# Minibinder mutations against an Actinomycetota serine/threonine protein kinase

The target was a serine/threonine protein kinase from Actinomycetota, possibly a single domain.

Target sequence: MEDVERCPGCGIVLPVVIGVGHTYMLGSPSCWRGYGGLLAAQYADQRRMAFHQLVVDAYAVQHPGGSLPQQVQSVGIHLMTLALVLEDGAGPESGPSLHRAMVMRPVFHPLTRPDSVGALTFDHVPLGGSVSLTQRSAYEWARSAWEAWAAHHETVDQWLRTSGLR

Starting binder: DDDEEEFEELMEAAREIAEEVREGPDSDLDEAIEKVRKLEDSVEHKRKDPPDFHYKYEEVEELIAYIDFLLVERLERR

Predicted structure:
Amino acid sequence: MEDVERCPGCGIVLPVVIGVGHTYMLGSPSCWRGYGGLLAAQYADQRRMAFHQLVVDAYAVQHPGGSLPQQVQSVGIHLMTLALVLEDGAGPESGPSLHRAMVMRPVFHPLTRPDSVGALTFDHVPLGGSVSLTQRSAYEWARSAWEAWAAHHETVDQWLRTSGLR
Amino acid sequence: DDDEEEFEELMEAAREIAEEVREGPDSDLDEAIEKVRKLEDSVEHKRKDPPDFHYKYEEVEELIAYIDFLLVERLERR
Repeated sequence: MEDVERCPGCGIVLPVVIGVGHTYMLGSPSCWRGYGGLLAAQYADQRRMAFHQLVVDAYAVQHPGGSLPQQVQSVGIHLMTLALVLEDGAGPESGPSLHRAMVMRPVFHPLTRPDSVGALTFDHVPLGGSVSLTQRSAYEWARSAWEAWAAHHETVDQWLRTSGLR
Repeated sequence: DDDEEEFEELMEAAREIAEEVREGPDSDLDEAIEKVRKLEDSVEHKRKDPPDFHYKYEEVEELIAYIDFLLVERLERR
């Protein structure tokens, strides 16, 4: 019987990997390694870097940690960025400058984690092949993750308005 | 400011380690592993002063995930 593990963050089932996970994002070592492979594919290709931030945002909101300040800030910033990209038409390449505008502006508080953080996981995004198909898959993944947090969209809207971004 | 300089230093260190793992000889991999652990410790240290944590340190952790992937790939082929 093949040994598998279920990621406590996003729920992906992957073969067991012995290794370390993220220090404050809740995820399995196999999930973290798989995500590293997706990042590697993007760093290898400038065209894929155009939507890199979308991948980062989707992963982070699917692996919320707990109530430590860094864990809370990470979830908040990435949800705000997803809202701007998916609802307001911001390009994902503007993510880093948007994150800078968000830091220290809102008073973030922990959000109750949804029962599901989305049906799609990082493995929805192909590692190679057509760049446009890969980008489309990343948007589908990000949208699935964003919609899973629907109960908190009003709070995210308030944070965006406090930051002057809406 | 001092935080921006430290961030830039951590990013440069991460990129150097990634290149070393990607292109360097097998004999350097143990050193690369130690460098990554020191980098992880530096990032963890910066997170101990909330709410002042700069969101950009997550970019260093993304590079760490990439480096870990490269290391696993290299060690499996060694």

All structures and outcomes here were predicted by a model, and none was verified by measurement.

## Trial 1: R47V, K56V, E62D

R47V, K56V and E62D together were predicted to strengthen binding over the starting design. On binder helix 3, K56 had sat near target R100; valine removed that likely charge repulsion and packed against target P96. The shorter D62 hydrogen-bonded to target Y35 instead of H52, while loop residue 47 traded a hydrogen bond to target T23 for a backbone one to Q70. This design became the incumbent.

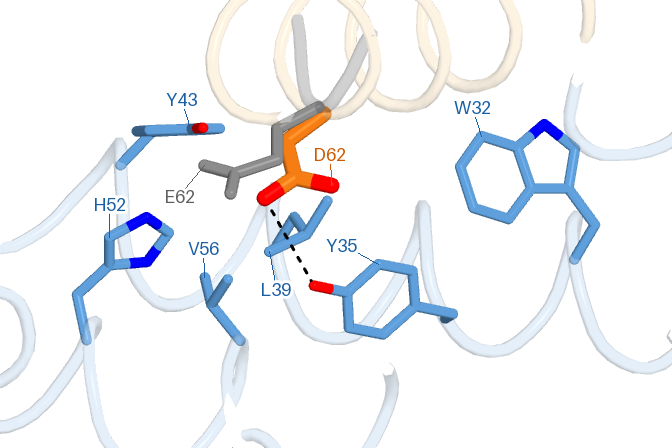
E62D, with the old side chain gray, the new one orange, and target residues including Y35, L39 and H52 blue. Dashes in these pictures mark polar contacts in a single prediction; only those that persist from model to model count as bonds in the text.

## Trial 2: E59L, D62H

With E59L and D62H, computed binding went down sharply. In the incumbent, these helix 3 acids touched target P96 and Y35, respectively. The variant could not be placed reliably, so a cost from losing their charges was only an inference. Both mutations were dropped.

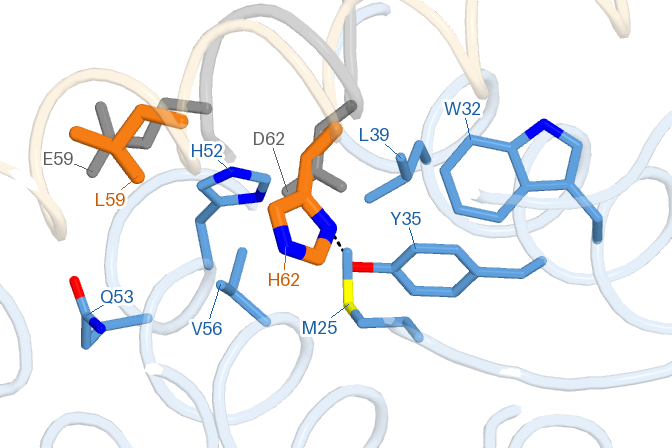
D62H and E59L beside target Y35, L39, H52 and Q53.

## Trial 3: Y55M, D62W

Predicted binding was weaker with Y55M and D62W. Methionine kept the helix 3 tyrosine's contact with target I77 but lost its packing and hydrogen bond with H99. Tryptophan reached target M25, W32 and V56 but gave up the hydrogen bond to Y35. The binder shifted, perhaps to accommodate the larger ring. The incumbent stayed.

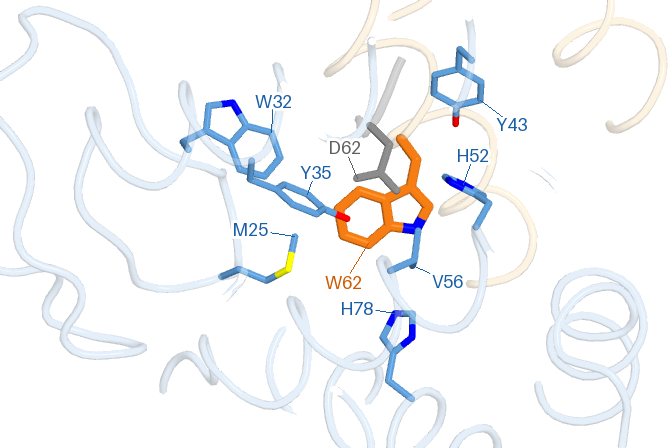
D62W among target M25, W32, Y35 and V56.

## Trial 4: Y55L, E61K, D62E

Y55L, E61K and D62E were expected to hurt badly and were discarded. They removed the ring against target H99, reversed a charge beside target H22 and T23, and lengthened the acid bonded to target Y35. No dependable pose emerged to show which mattered.

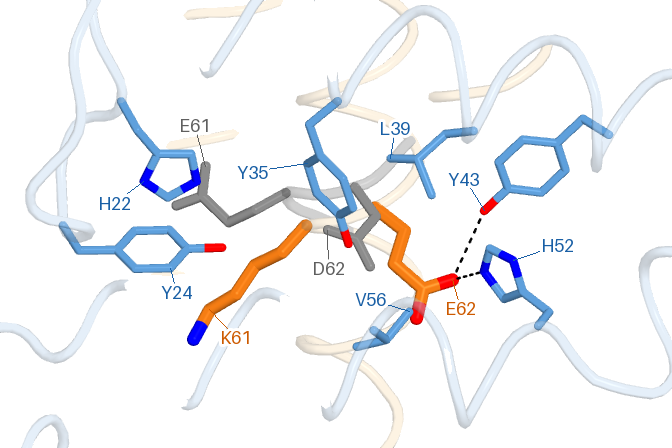
D62E and E61K near target H22, Y24, Y35 and H52.

## Trial 5: F53L, V56I, F69L

F53L, V56I and F69L were predicted to diminish binding greatly, leaving the incumbent in place. Binder loop residue F53 had rested on target H99, V56 on target P96, and helix 3's F69 on target G36, G37 and A40. Glycines leave a flat helix surface that may suit a ring better than branched leucine, though the variant's placement was too uncertain to confirm this.

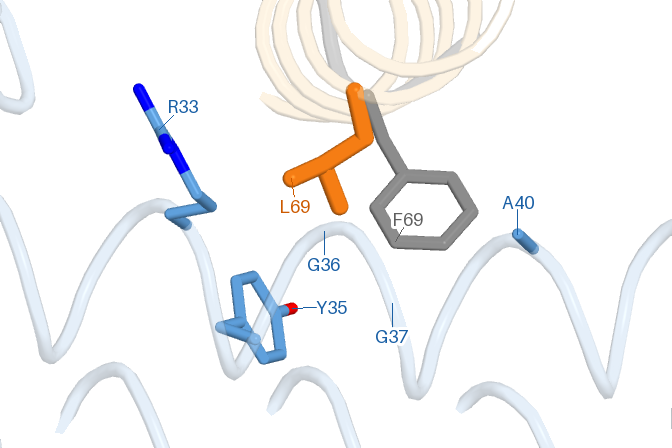
F69L, with the variant laid onto the earlier pose, by target G36, G37 and A40.

## Trial 6: F7Y, V47N

Computed binding went up greatly with F7Y and V47N. Residue 7, on binder helix 1, moved from target P96 to H99, while N47 only grazed target Q70. The binder shifted, bringing its A18, R22 and P51 against target Y43, A44 and Q73, respectively, although its E58 lost contacts. This new seating may have mattered more than either side chain's own contacts. Both mutations were carried forward.

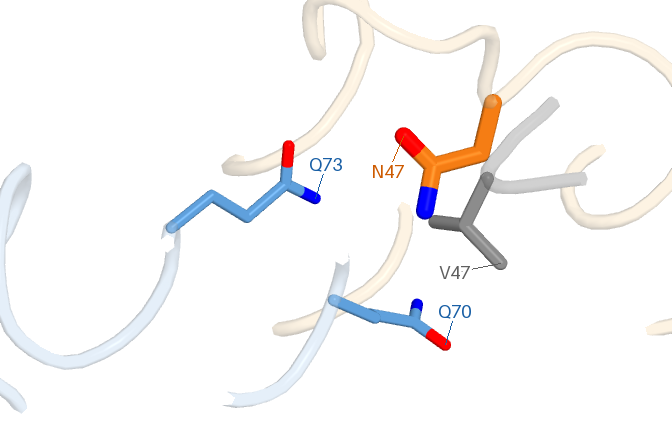
V47N, with the old binder laid onto the new pose, near target Q70 and Q73.

## Trial 7: E4H, E58D

E4H and E58D made predicted binding much weaker. On helix 1, histidine lost E4's salt bridge to target R100. On helix 3, the shorter D58 still hydrogen-bonded to target H78 and added bonds to Y24, but binder A18, R22 and P51 lost their recently gained contacts. The extra hydrogen bonds apparently could not compensate, and neither mutation was kept.

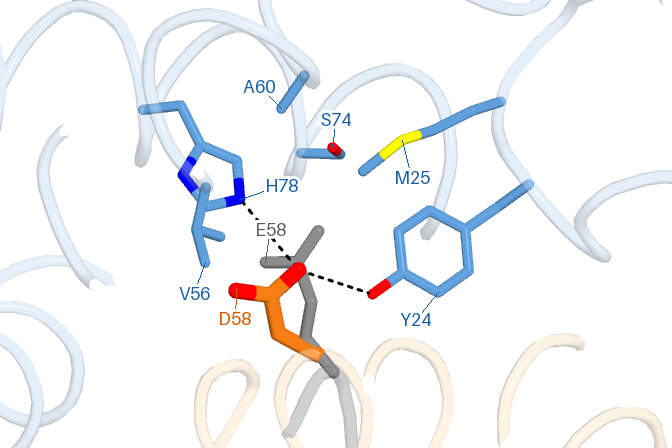
E58D beside target Y24, V56 and H78.

## Trial 8: E4D, E8S, A65G

The combination of E4D, E8S and A65G was predicted to weaken binding severely and was set aside. Aspartate might have reached target R100 less easily, while glycine removed the methyl against target W32 and could have loosened helix 3. Binder E8 had no lasting target contact. Without a trustworthy pose, these explanations remained tentative.

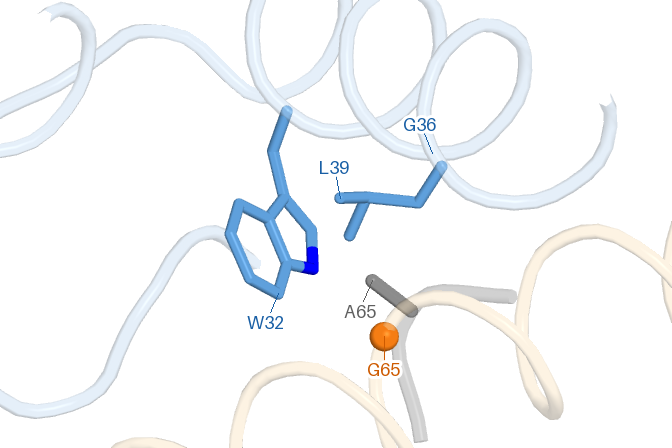
A65G next to target W32, G36 and L39.

## Trial 9: P50R, V72Y

After P50R and V72Y, computed binding fell far below the incumbent's, so neither was retained. On helix 3, Y72 lay against target R33 just as valine had. P50 had brushed target R105, whereas arginine found no stable partner. Binder A18, R22 and P51 lost their packing, possibly because proline's rigidity had helped the loop hold the pose.

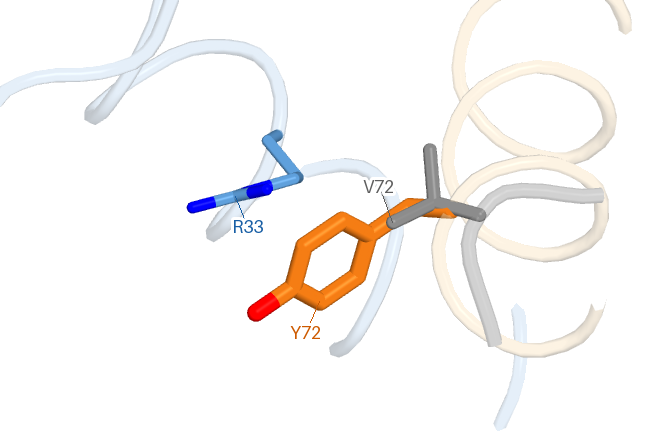
V72Y beside target R33.

## Trial 10: Y55F, F69Y

Y55F and F69Y were predicted to boost binding. Without its hydroxyl, residue 55 lost a hydrogen bond to target T81, but it kept target Q53, I77, H78 and H99 and added G95, P96 and M102, suggesting a snugger fit for the nonpolar ring. Y69 covered the same patch as F69, and binder D3 gained a salt bridge to target R100. Both mutations entered the incumbent, their separate contributions unknown.

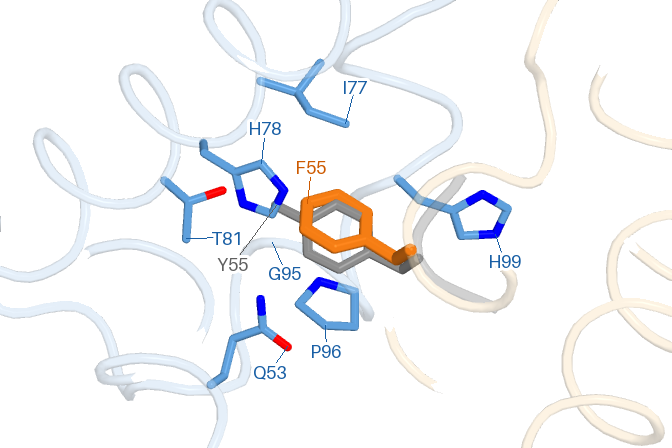
Y55F among target I77, H78, T81, P96 and H99.

## Trial 11: L39A, V43A, Y66A

Predicted binding was far weaker with binder mutations L39A, V43A and Y66A. On helix 3, A66 still touched target A40 and Y43, but offered much less surface than tyrosine. The other two positions, on helix 2, made no sustained target contact, so trimming them may have disturbed the binder's own fold. The incumbent stood.

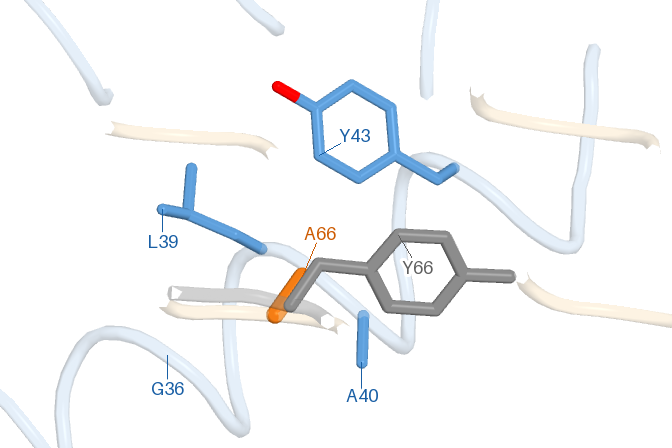
Y66A facing target L39, A40 and Y43.

## Trial 12: A18L, E44Q, Y57F

A18L, E44Q and Y57F were expected to hurt substantially and were not adopted. Leucine may have crowded target Y43, where alanine had fitted, and F57 on helix 3 lacked the hydroxyl for a hydrogen bond to target T23. Binder E44, on helix 2, had no consistent target contact. The variant's pose was unresolved.

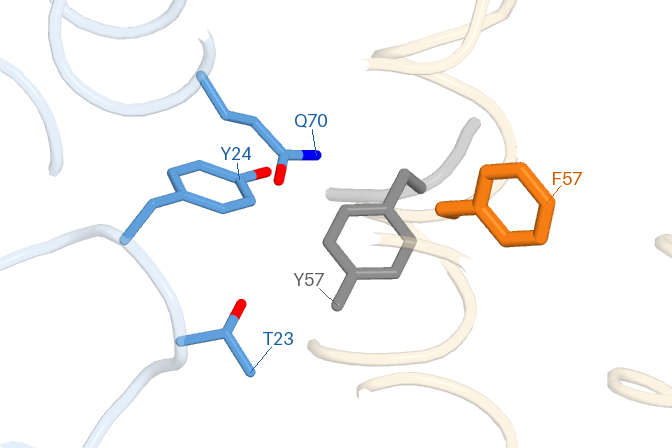
Y57F near target T23, Y24 and Q70.

## Trial 13: Y7S, R22D, Y57H

Computed binding dropped steeply with Y7S, R22D and Y57H, and the incumbent remained. Binder Y7 had packed against target H99 and hydrogen-bonded to the P96 backbone, a span serine probably could not cover. R22D reversed a charge beside target A44, and Y57H shortened the side chain reaching target T23. The model settled on no clear arrangement.

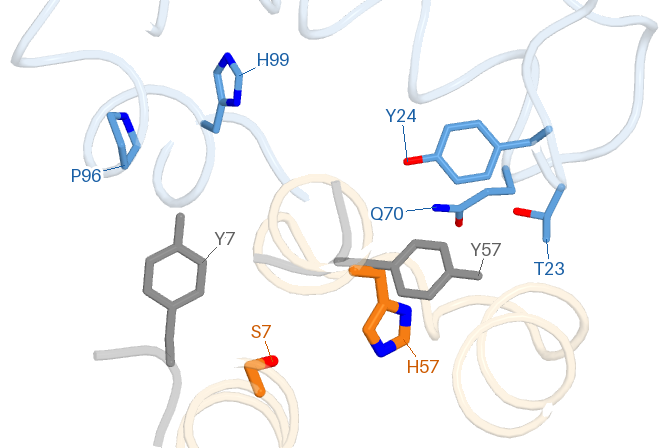
Y57H and Y7S with target T23, Y24, P96 and H99.

## Trial 14: N47Y, L63F, Y69K

N47Y, L63F and Y69K were predicted to diminish binding markedly and were rejected. The first two put large rings where contact with target Q70 and Y43 had been slight. Lysine replaced the ring over target G36, G37 and A40 with a flexible, charged chain, plausibly a poor match, though no reliable complex was obtained.

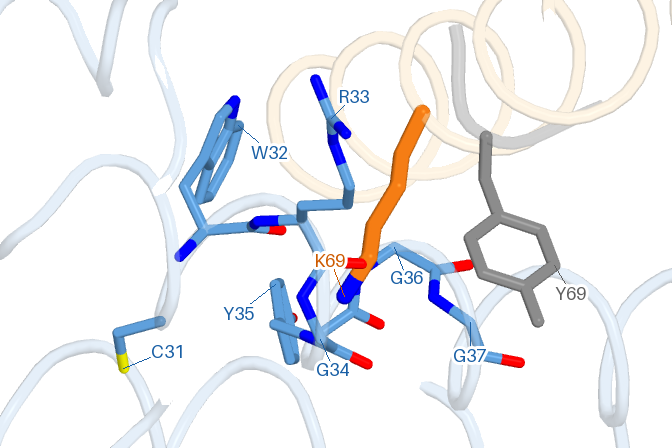
Y69K, with the variant laid onto the earlier pose, near target R33, G36 and G37.

## Trial 15: M11I, F55P, L63Y

With M11I, F55P and L63Y, predicted binding was much weaker. Proline lost the ring's contacts with target Q53, I77 and H78, among others, and may have distorted helix 3. Binder I11 lost a faint contact with target P96, while Y63 packed against target Y43. The pose shifted, and binder D3 lost its salt bridge to target R100. None was kept.

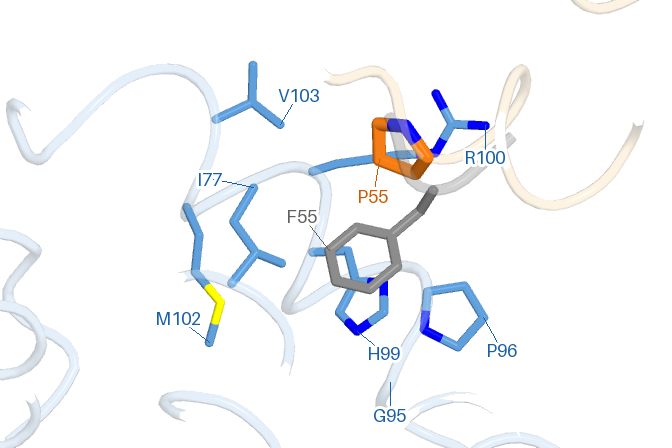
F55P among target I77, H99, R100 and V103.

## The final design: F7Y, R47N, Y55F, K56V, E62D, F69Y

The best design came from trial 10, with far stronger predicted binding than the start and a confidently modelled interface.

Final binder: DDDEEEYEELMEAAREIAEEVREGPDSDLDEAIEKVRKLEDSVEHKNKDPPDFHFVYEEVEDLIAYIDYLLVERLERR

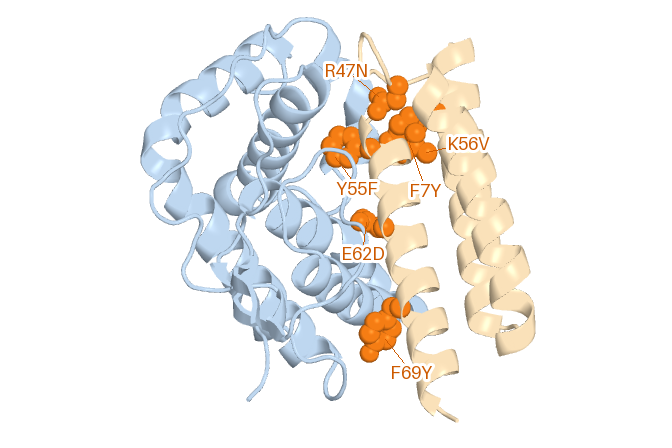
The final complex, with the target pale blue, the binder pale orange, and side chains differing from the start as orange spheres.

## What the predictions favored

Binder helix 3 carried most of the interface. The predictions favored aromatic rings there: F55 between target I77, H78 and H99, Y57 at target T23 and Y24, Y66 against target A40 and Y43, and phenylalanine or tyrosine at 69 over target G36 and G37. Polar residues complemented them, with H54 hydrogen-bonding to target Y24 and H78, E58 to target H22 and Y24, and E59 to target Y43 and H52. Short D62 and A65 fitted against target L39 and W32.

On helix 1, the favored pattern was acids near target R100, tyrosine at 7 against target H99, and alanine at 18 against target Y43.

The predictions argued against positive charge at binder position 56, bulk at 18 or 62, proline or glycine in helix 3, and loss of the interface rings. Because every trial combined mutations, each of these preferences remained an inference.